# Editing a nanobody against a stress-response barrel protein

The target is a bacterial protein containing a stress-response A/B barrel domain. Its binding site combines a helical surface with neighboring strands, offering mostly uncharged side chains with a few charges among them.

Target sequence: MIIAITGFKPKNLLKKFRFLSHAVPLFQLAQKSPGNIHTERFTHQGYYHTLTAWVSRDAMMGYVYSPAHQKAIDLYDILGEGLTCHYESEEIPSSKNALDYWKANGQ

The binder is a 119-residue nanobody, starting from: EVQLLESGGGLVQPGGSLRLSCAASGRSIEDLHMAWFRQAPGKERELVSEIKWDGSTNYADSVKGRFTISRDNSKNTLYLQMNSLKPEDTAVYYCNALVITFVGRYDYWGQGTLVTVSS

The predicted pose of the binder on its target:
Amino acid sequence: MIIAITGFKPKNLLKKFRFLSHAVPLFQLAQKSPGNIHTERFTHQGYYHTLTAWVSRDAMMGYVYSPAHQKAIDLYDILGEGLTCHYESEEIPSSKNALDYWKANGQ
Amino acid sequence: EVQLLESGGGLVQPGGSLRLSCAASGRSIEDLHMAWFRQAPGKERELVSEIKWDGSTNYADSVKGRFTISRDNSKNTLYLQMNSLKPEDTAVYYCNALVITFVGRYDYWGQGTLVTVSS
């Protein structure tokens, strides 16, 4: 399976609200997306993190290239800073292990 | 960072053929949305052809049936086969890679390769 870990830090309070207005529907879209196994969110030190698991790379990329996801991320660079990583695994990590992996590998 | 380097441009007679290459480095092109654009003197840059992350392709109407986009993941290279070339195909051709992540959209461009179709 493919594990994807994201983190996004909004620049200020107003941009946080704008980010969340897009990120919450996208979280729900990921949960309903074909091939999604797991969708979880957590926060740490001003970052909003999402942990997702997918049956395949194609399933993950289907979400990433969806019209709704593409439209939302057009705004993200003016709202704050985001980093992401993904890897192949047979296990879904804990949120703590996901955070540690993201800190070391997020791009 | 993705670096793109085009090659294969040149002078060709009407009706001739050329194959453009775009060698990528810095990351795999396997999942990328990639495209060829062209810009003729005094005109805006226009999309010629694209290949999406799932391998599906699209072509501008002006090149359909004459041009074929493809990629070779083992060589990390995008291609444009151009057949039945016409003077109006004269332009600088640019390779483009669109990297979409969970949190961002990043465009990368090559420096371009000149194609001249002239008798």

Numbering is sequential along each chain, with no antibody scheme applied. Every structure and binding outcome here is computed, and nothing has been measured.

Initially, the binder's Asp31 and His33 in CDR1 and Trp53 in CDR2 meet the target's helical surface, while CDR3 residues 100 to 103 and 105 together span helices and strands. Each candidate is compared with the parent, the best design so far.

## p.Phe102His/p.Arg105Leu

In the model, does this pair tighten or loosen the complex? It loosens it greatly, leaving no reliable pose. The parent's Phe102 nestles among target Ala4, Thr6, Met60, Tyr63 and Val64, while its Arg105 hydrogen-bonds to target Gln70 and pairs with target Asp74. Histidine brings polarity to a largely greasy pocket, and leucine cannot form a salt bridge. Either could be costly.

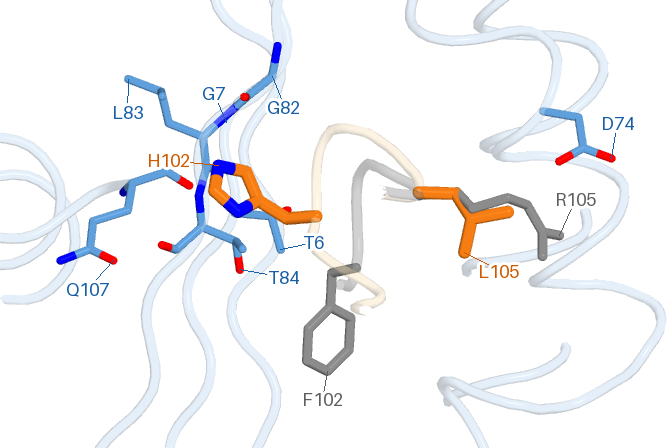
p.Phe102His/p.Arg105Leu overlaid on the parent's pose, with old side chains gray, new ones orange, and target residues including Thr6, Asp74 and Thr84 blue. Each close-up shows one of several predicted models, with close polar atoms joined by dashes; the text goes by what most predictions agree on, which may be fewer bonds.

## p.His33Tyr/p.Phe102Ile

Would you agree that this candidate should bind better? The prediction disagrees: it is far worse, with no dependable placement. Binder His33 rests against target Tyr65, where tyrosine needs more room. Isoleucine keeps position 102 hydrophobic but may fill its pocket poorly without a flat ring.

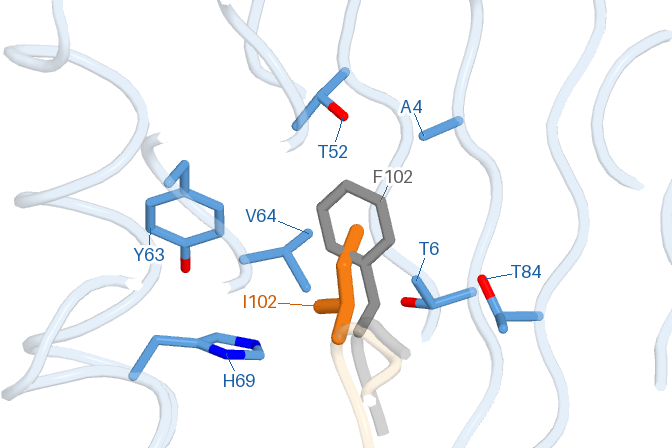
p.Phe102Ile with target Ala4, Thr6, Tyr63 and Val64.

## p.Trp53Tyr/p.Phe102Leu

Is this candidate a stronger binder? No, it is predicted to be weaker, and its pose is uncertain. The parent's Trp53 lies across target Asp58, Met61, Gly62 and Tyr65. Both edits shrink broad aromatic side chains, plausibly sacrificing buried surface.

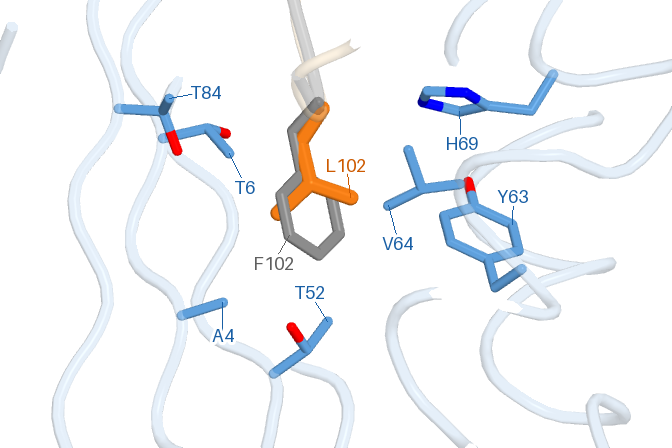
p.Phe102Leu with target Ala4, Tyr63, Val64 and His69.

## p.Asp31Gly/p.Ile100Val/p.Arg105Tyr

Do these edits tighten the modelled complex? They loosen it sharply, and no convincing pose emerges. Binder Asp31 and Arg105 give up the charges that pair with target Arg57 and Asp74. Valine also offers less than Ile100 to target Val64, Tyr65 and Gln70. The effects cannot be separated.

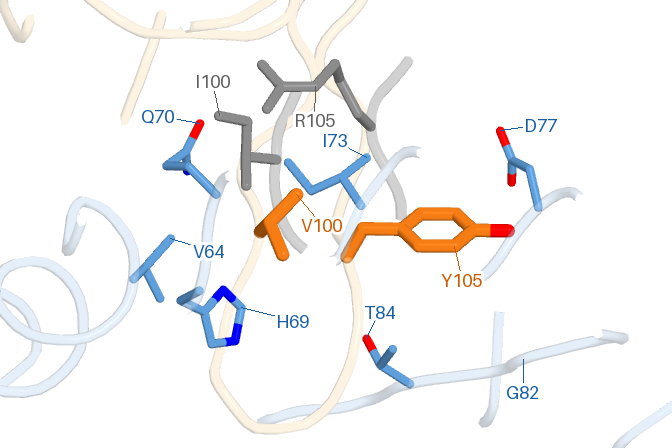
p.Ile100Val/p.Arg105Tyr with target Val64, Gln70 and Ile73.

## p.Leu98Ile/p.Phe102Ile

Does the claim that this pair improves binding hold? No, predicted binding is far worse, without a settled pose. Binder Leu98, at the base of CDR3, only grazes target Tyr65. Losing the Phe102 ring again seems the likelier cause, though new branching at 98 could disturb the loop.

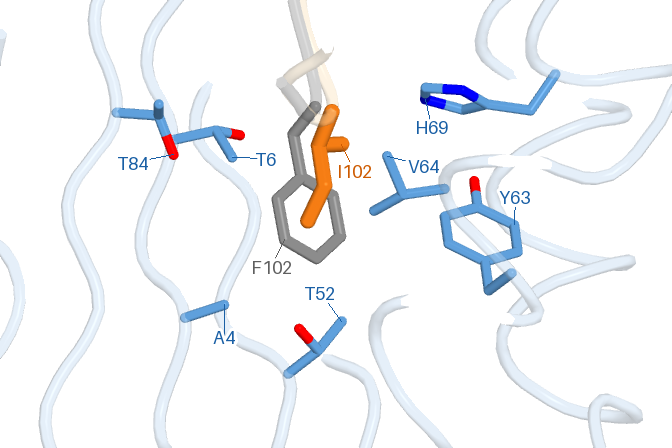
p.Phe102Ile with target Thr6, Thr52, Tyr63 and Val64.

## p.Asp31Val/p.Ile100Asp/p.Gly104Gln

Is this a stronger binder? No, it is computed to be much weaker and cannot be placed reliably. Valine cannot pair with target Arg57, and Asp100 would put a charge against target Val64 and Tyr65. Binder Gly104 only brushes target Ile73, but glutamine might restrict the loop's backbone.

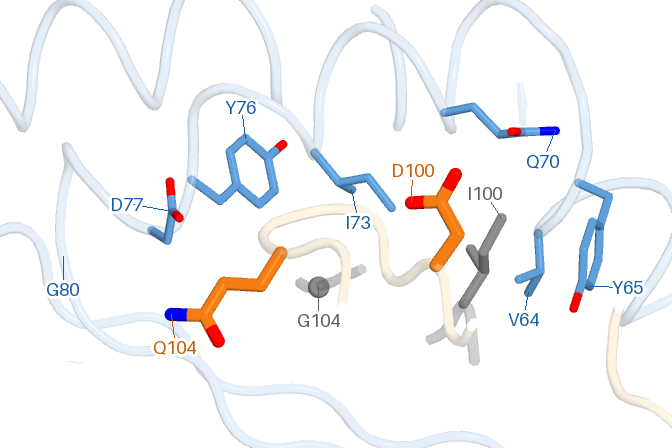
p.Ile100Asp/p.Gly104Gln overlaid on the parent's pose, with target Val64, Tyr65 and Ile73.

## p.Leu98Asp/p.Val103Arg

Does the modelled complex tighten or loosen? It loosens severely, with no trustworthy pose. The parent's Val103 sits against target Thr6, Gly82, Leu83 and Thr84, an uncharged strand patch that probably suits arginine poorly. Binder Asp98 adds another charge where leucine skims target Tyr65.

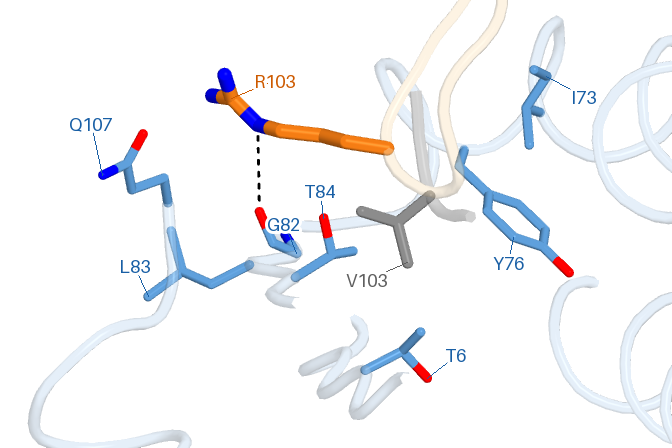
p.Val103Arg with target Thr6, Gly82, Leu83 and Thr84.

## p.Phe102Gly/p.Val103Tyr

Suppose this candidate is called an improvement: do you agree? The model makes it far worse and finds no clear pose. Glycine removes the binder's pocket-filling side chain, and a larger neighbor on the target's strands evidently does not compensate.

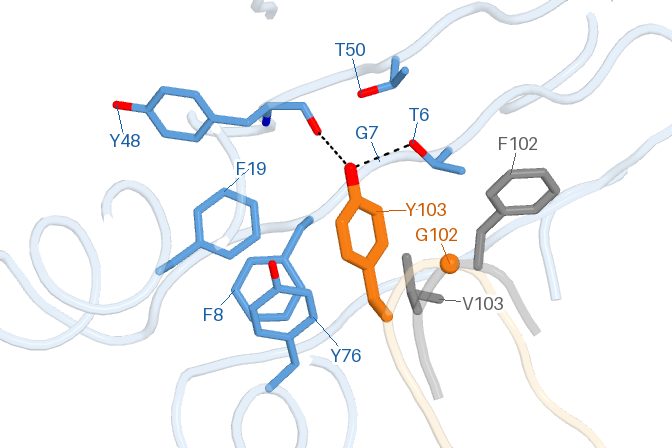
p.Phe102Gly/p.Val103Tyr with target Thr6, Gly7, Phe8 and Tyr76.

## p.Ile100Leu/p.Val103Ile

Is this candidate a stronger binder? Yes, it is predicted to be stronger. Binder Leu100 keeps the packing against target Val64, Tyr65 and Gln70 and adds a backbone hydrogen bond to Tyr65. Binder Ile103 trades target Thr6 for Tyr76 while retaining Gly82, Leu83 and Thr84. Modest hydrophobic reshaping appears to improve the fit, though neither edit can take sole credit. Both carry into the new parent.

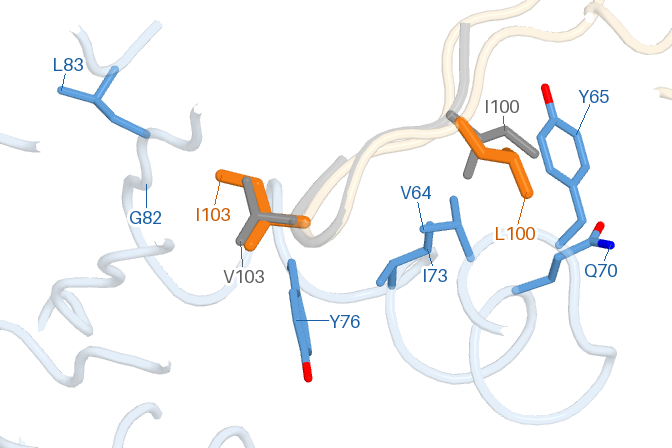
p.Ile100Leu/p.Val103Ile with target Val64, Tyr65, Tyr76 and Leu83.

## p.Thr101Leu/p.Phe102Ile/p.Ile103Leu

Do these edits tighten the modelled complex? They loosen it drastically, leaving its arrangement uncertain. The parent's Thr101 makes only glancing contact with target Val64, His69, Ile73 and Thr84. Enlarging it while reshaping both neighbors, including the Phe102 ring, may spoil the loop's fit.

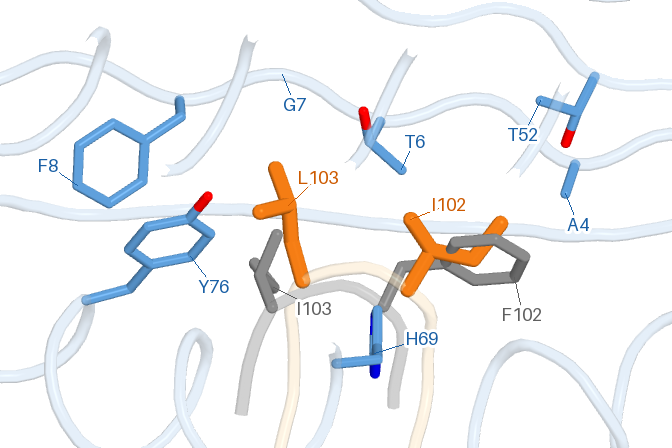
p.Phe102Ile/p.Ile103Leu with target Ala4, Thr6, His69 and Tyr76.

## p.Leu98Gly/p.Arg105Gln

Is it fair to claim better binding here? No, the prediction is far worse, with no credible pose. In this parent, Leu98 forms a backbone hydrogen bond with target Tyr65, which a flexible glycine may hold less steadily. Binder Gln105 can hydrogen-bond but lacks the charge to pair with target Asp74.

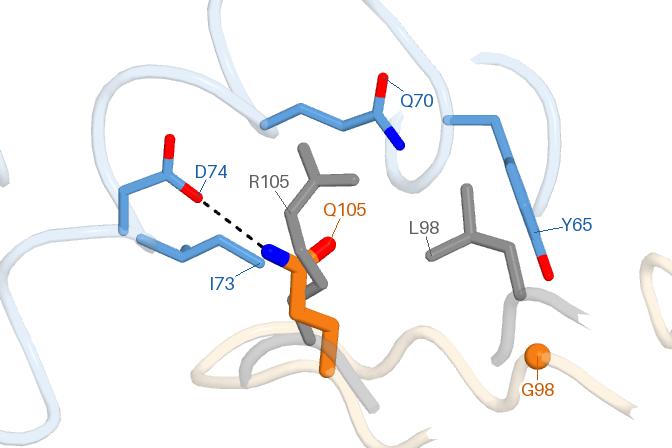
p.Leu98Gly/p.Arg105Gln with target Tyr65, Gln70 and Asp74.

## p.His33Asn/p.Leu98Asp/p.Ile103Ser

Is this a stronger binder? No, it is predicted to be weaker. Binder Asn33 still rests on target Tyr65, but Asp98 loses the backbone hydrogen bond there. Binder Ser103 hydrogen-bonds to the backbone of target Gly82 while abandoning Tyr76, Leu83 and Thr84. These losses seem to outweigh that bond and a new contact between binder Phe102 and target Thr84.

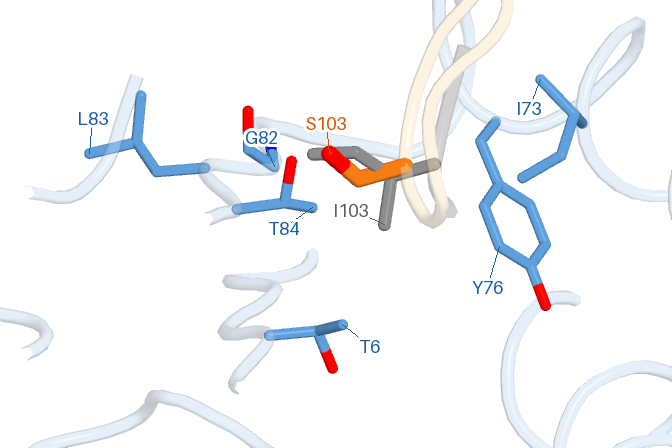
p.Ile103Ser with target Tyr76, Gly82, Leu83 and Thr84.

## p.Asp31Thr/p.Leu32Arg

Does this pair tighten or loosen the modelled complex? It loosens it greatly, and the pose becomes unreliable. Binder Thr31 cannot keep the salt bridge to target Arg57. Position 32, which only skims target Tyr65, gains a positive charge that might also repel Arg57.

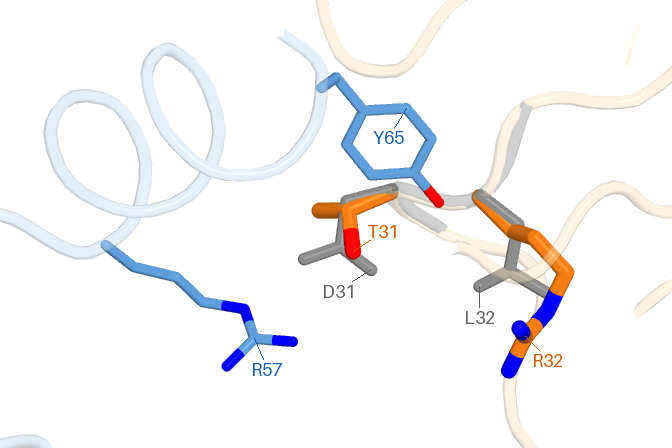
p.Asp31Thr/p.Leu32Arg overlaid on the parent's pose, with target Arg57 and Tyr65.

## p.Leu32Asp/p.Leu100Met

Would you agree that this candidate binds better? The prediction says it is about equal, so the parent stays. Binder Asp32 remains peripheral to target Tyr65. Binder Met100 keeps leucine's packing and reaches target Ile73 but loses the backbone hydrogen bond to Tyr65, perhaps an even trade.

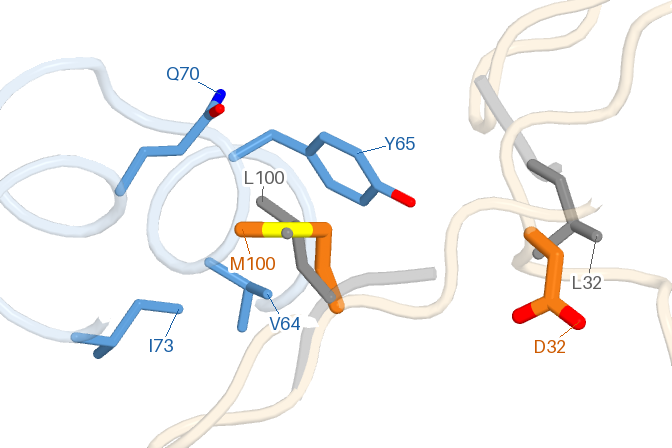
p.Leu32Asp/p.Leu100Met with target Val64, Tyr65, Gln70 and Ile73.

## p.Leu32Ile/p.Ile103Phe/p.Gly104Ser

Is this candidate a stronger binder? Yes, it is computed to be stronger. Binder Phe103 keeps isoleucine's partners and extends to target Thr6, Gly7 and Phe8. Binder Ile32 has no persistent contact, and Ser104, like glycine, only brushes target Ile73. Elsewhere, binder Trp53 gains a hydrogen bond to the backbone of target Asp58, and binder Phe102 reaches target Thr84. The broader packing may help, but no edit is isolated. All three carry forward.

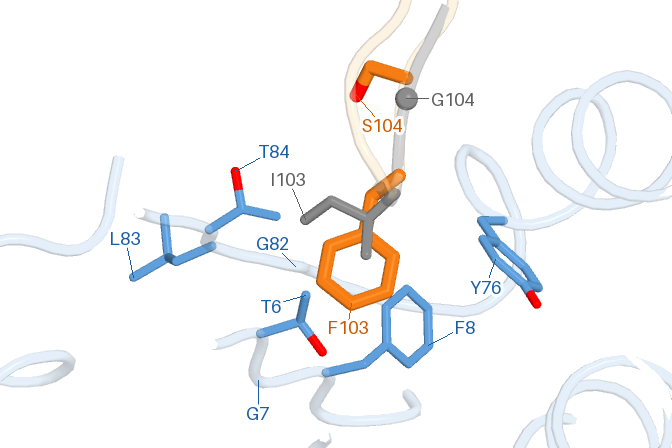
p.Ile103Phe/p.Gly104Ser with target Thr6, Phe8, Tyr76 and Leu83.

## p.Thr101Val/p.Phe103Trp/p.Arg105Lys

Do these edits tighten the modelled complex? They loosen it substantially, and the binder shifts. Its Val101 and Trp103 form backbone hydrogen bonds with target Thr84, Trp103 reaches target Phe19, and Lys105 pairs with target Asp77 instead of Asp74. Binder Arg27 picks up contacts, but Asp31 loses its salt bridge, His33 its packing and Trp53 its hydrogen bond. Tryptophan's bulk may contribute to the displacement.

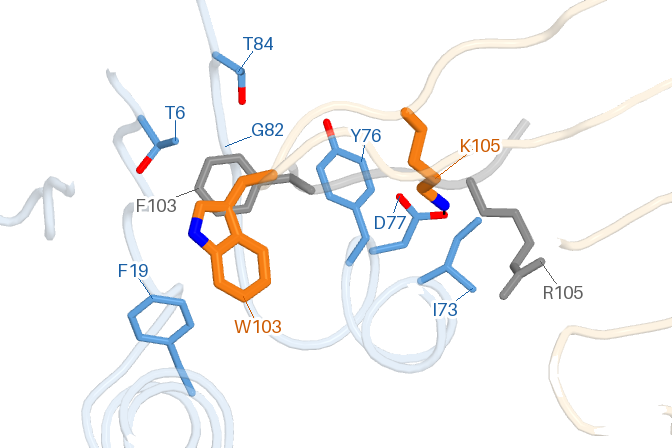
p.Phe103Trp/p.Arg105Lys with target Phe19, Tyr76, Asp77 and Thr84.

## p.His33Asn/p.Phe103Ile

Does a claim of better binding hold for this pair? Yes, predicted binding improves, and both edits enter the parent. Binder Asn33 keeps contact with target Tyr65, while Ile103 gives up target Thr6, Gly7 and Phe8. Binder Phe102 trades target Thr84 for Trp54, and binder Trp53 loses its hydrogen bond. These contacts do not readily explain the gain, but they caution against crediting the earlier improvement to Phe103 alone.

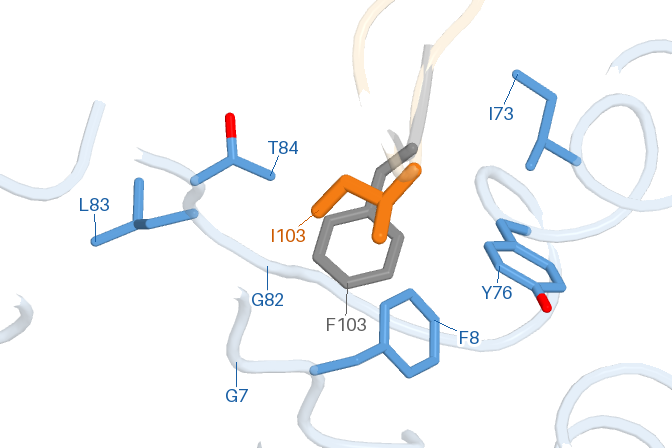
p.Phe103Ile with target Phe8, Tyr76, Gly82 and Leu83.

## p.Leu98Asn/p.Phe102Lys/p.Ile103Tyr

Is this a stronger binder? No, it is predicted to be far weaker. Binder Lys102 and Tyr103 add hydrogen bonds to target Tyr63 and Thr6, respectively. However, Lys102 loses the packing against target Ala4, Trp54, Met60 and Val64, and binder Asn98 keeps only its backbone bond to target Tyr65. Extra hydrogen bonds probably cannot repay lost packing and a charge in the pocket.

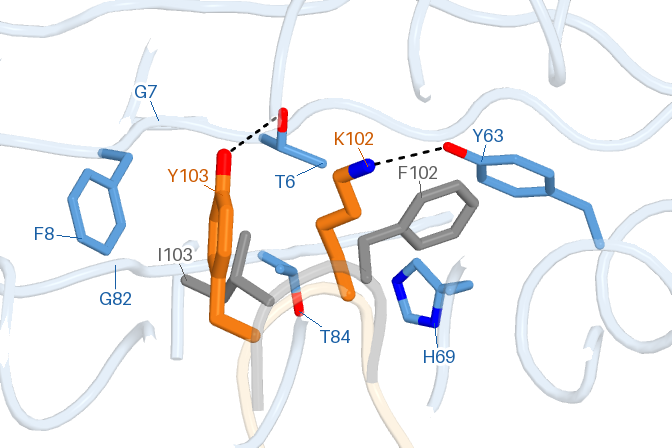
p.Phe102Lys/p.Ile103Tyr with target Thr6, Tyr63, His69 and Thr84.

## p.Ile32Phe/p.Leu98Tyr/p.Ile103Leu

Does the modelled complex tighten or loosen? It loosens greatly. Binder Phe32 remains marginal and Leu103 keeps isoleucine's partners, but Tyr98 loses both packing and hydrogen bonding with target Tyr65. Binder Phe102 also loses target Trp54, and the salt bridge from binder Arg105 to target Asp74 breaks. A ring at 98 may unsettle CDR3.

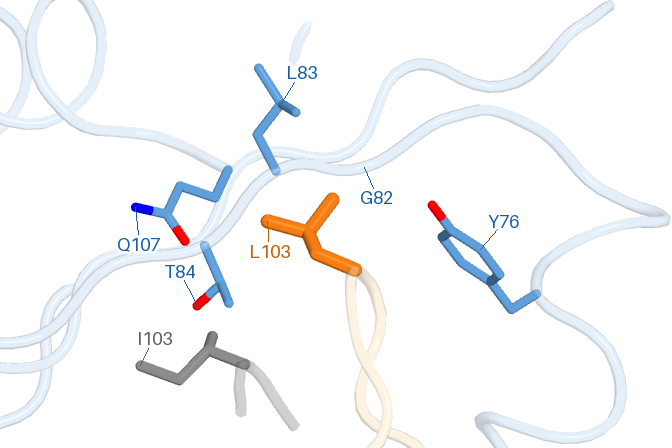
p.Ile103Leu with the parent overlaid on the new pose, beside target Tyr76, Gly82, Leu83 and Thr84.

## What this target wants

The best design carries p.Leu32Ile/p.His33Asn/p.Ile100Leu/p.Val103Ile/p.Gly104Ser. It is predicted to bind far better than the starting nanobody, with a confidently modelled interface.

Its sequence is: EVQLLESGGGLVQPGGSLRLSCAASGRSIEDINMAWFRQAPGKERELVSEIKWDGSTNYADSVKGRFTISRDNSKNTLYLQMNSLKPEDTAVYYCNALVLTFISRYDYWGQGTLVTVSS

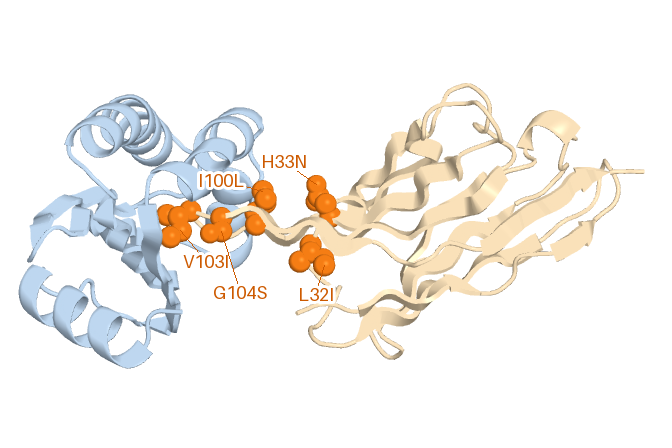
The final complex, with the target pale blue, the binder pale orange and side chains that differ from the start as orange spheres.

Since edits always come in groups, preferences at single positions are inferences. The predictions favor phenylalanine at binder position 102, filling the pocket of target Ala4, Thr6, Trp54, Met60, Tyr63 and Val64, with a backbone hydrogen bond to His69. Every candidate replacing it fares worse.

Around target Tyr65, they favor binder Trp53 and leucines at 98 and 100, with asparagine fitting at 33 and methionine apparently tolerated at 100. Binder position 103 suits a hydrophobic side chain, isoleucine or phenylalanine, against target Tyr76 and the Gly82 to Thr84 strand. Binder Asp31 and Arg105 supply salt bridges to target Arg57 and Asp74.

The predictions argue against removing either charge, replacing binder Leu98, putting charges at binder positions 100, 102 or 103, and trading close hydrophobic packing for extra hydrogen bonds.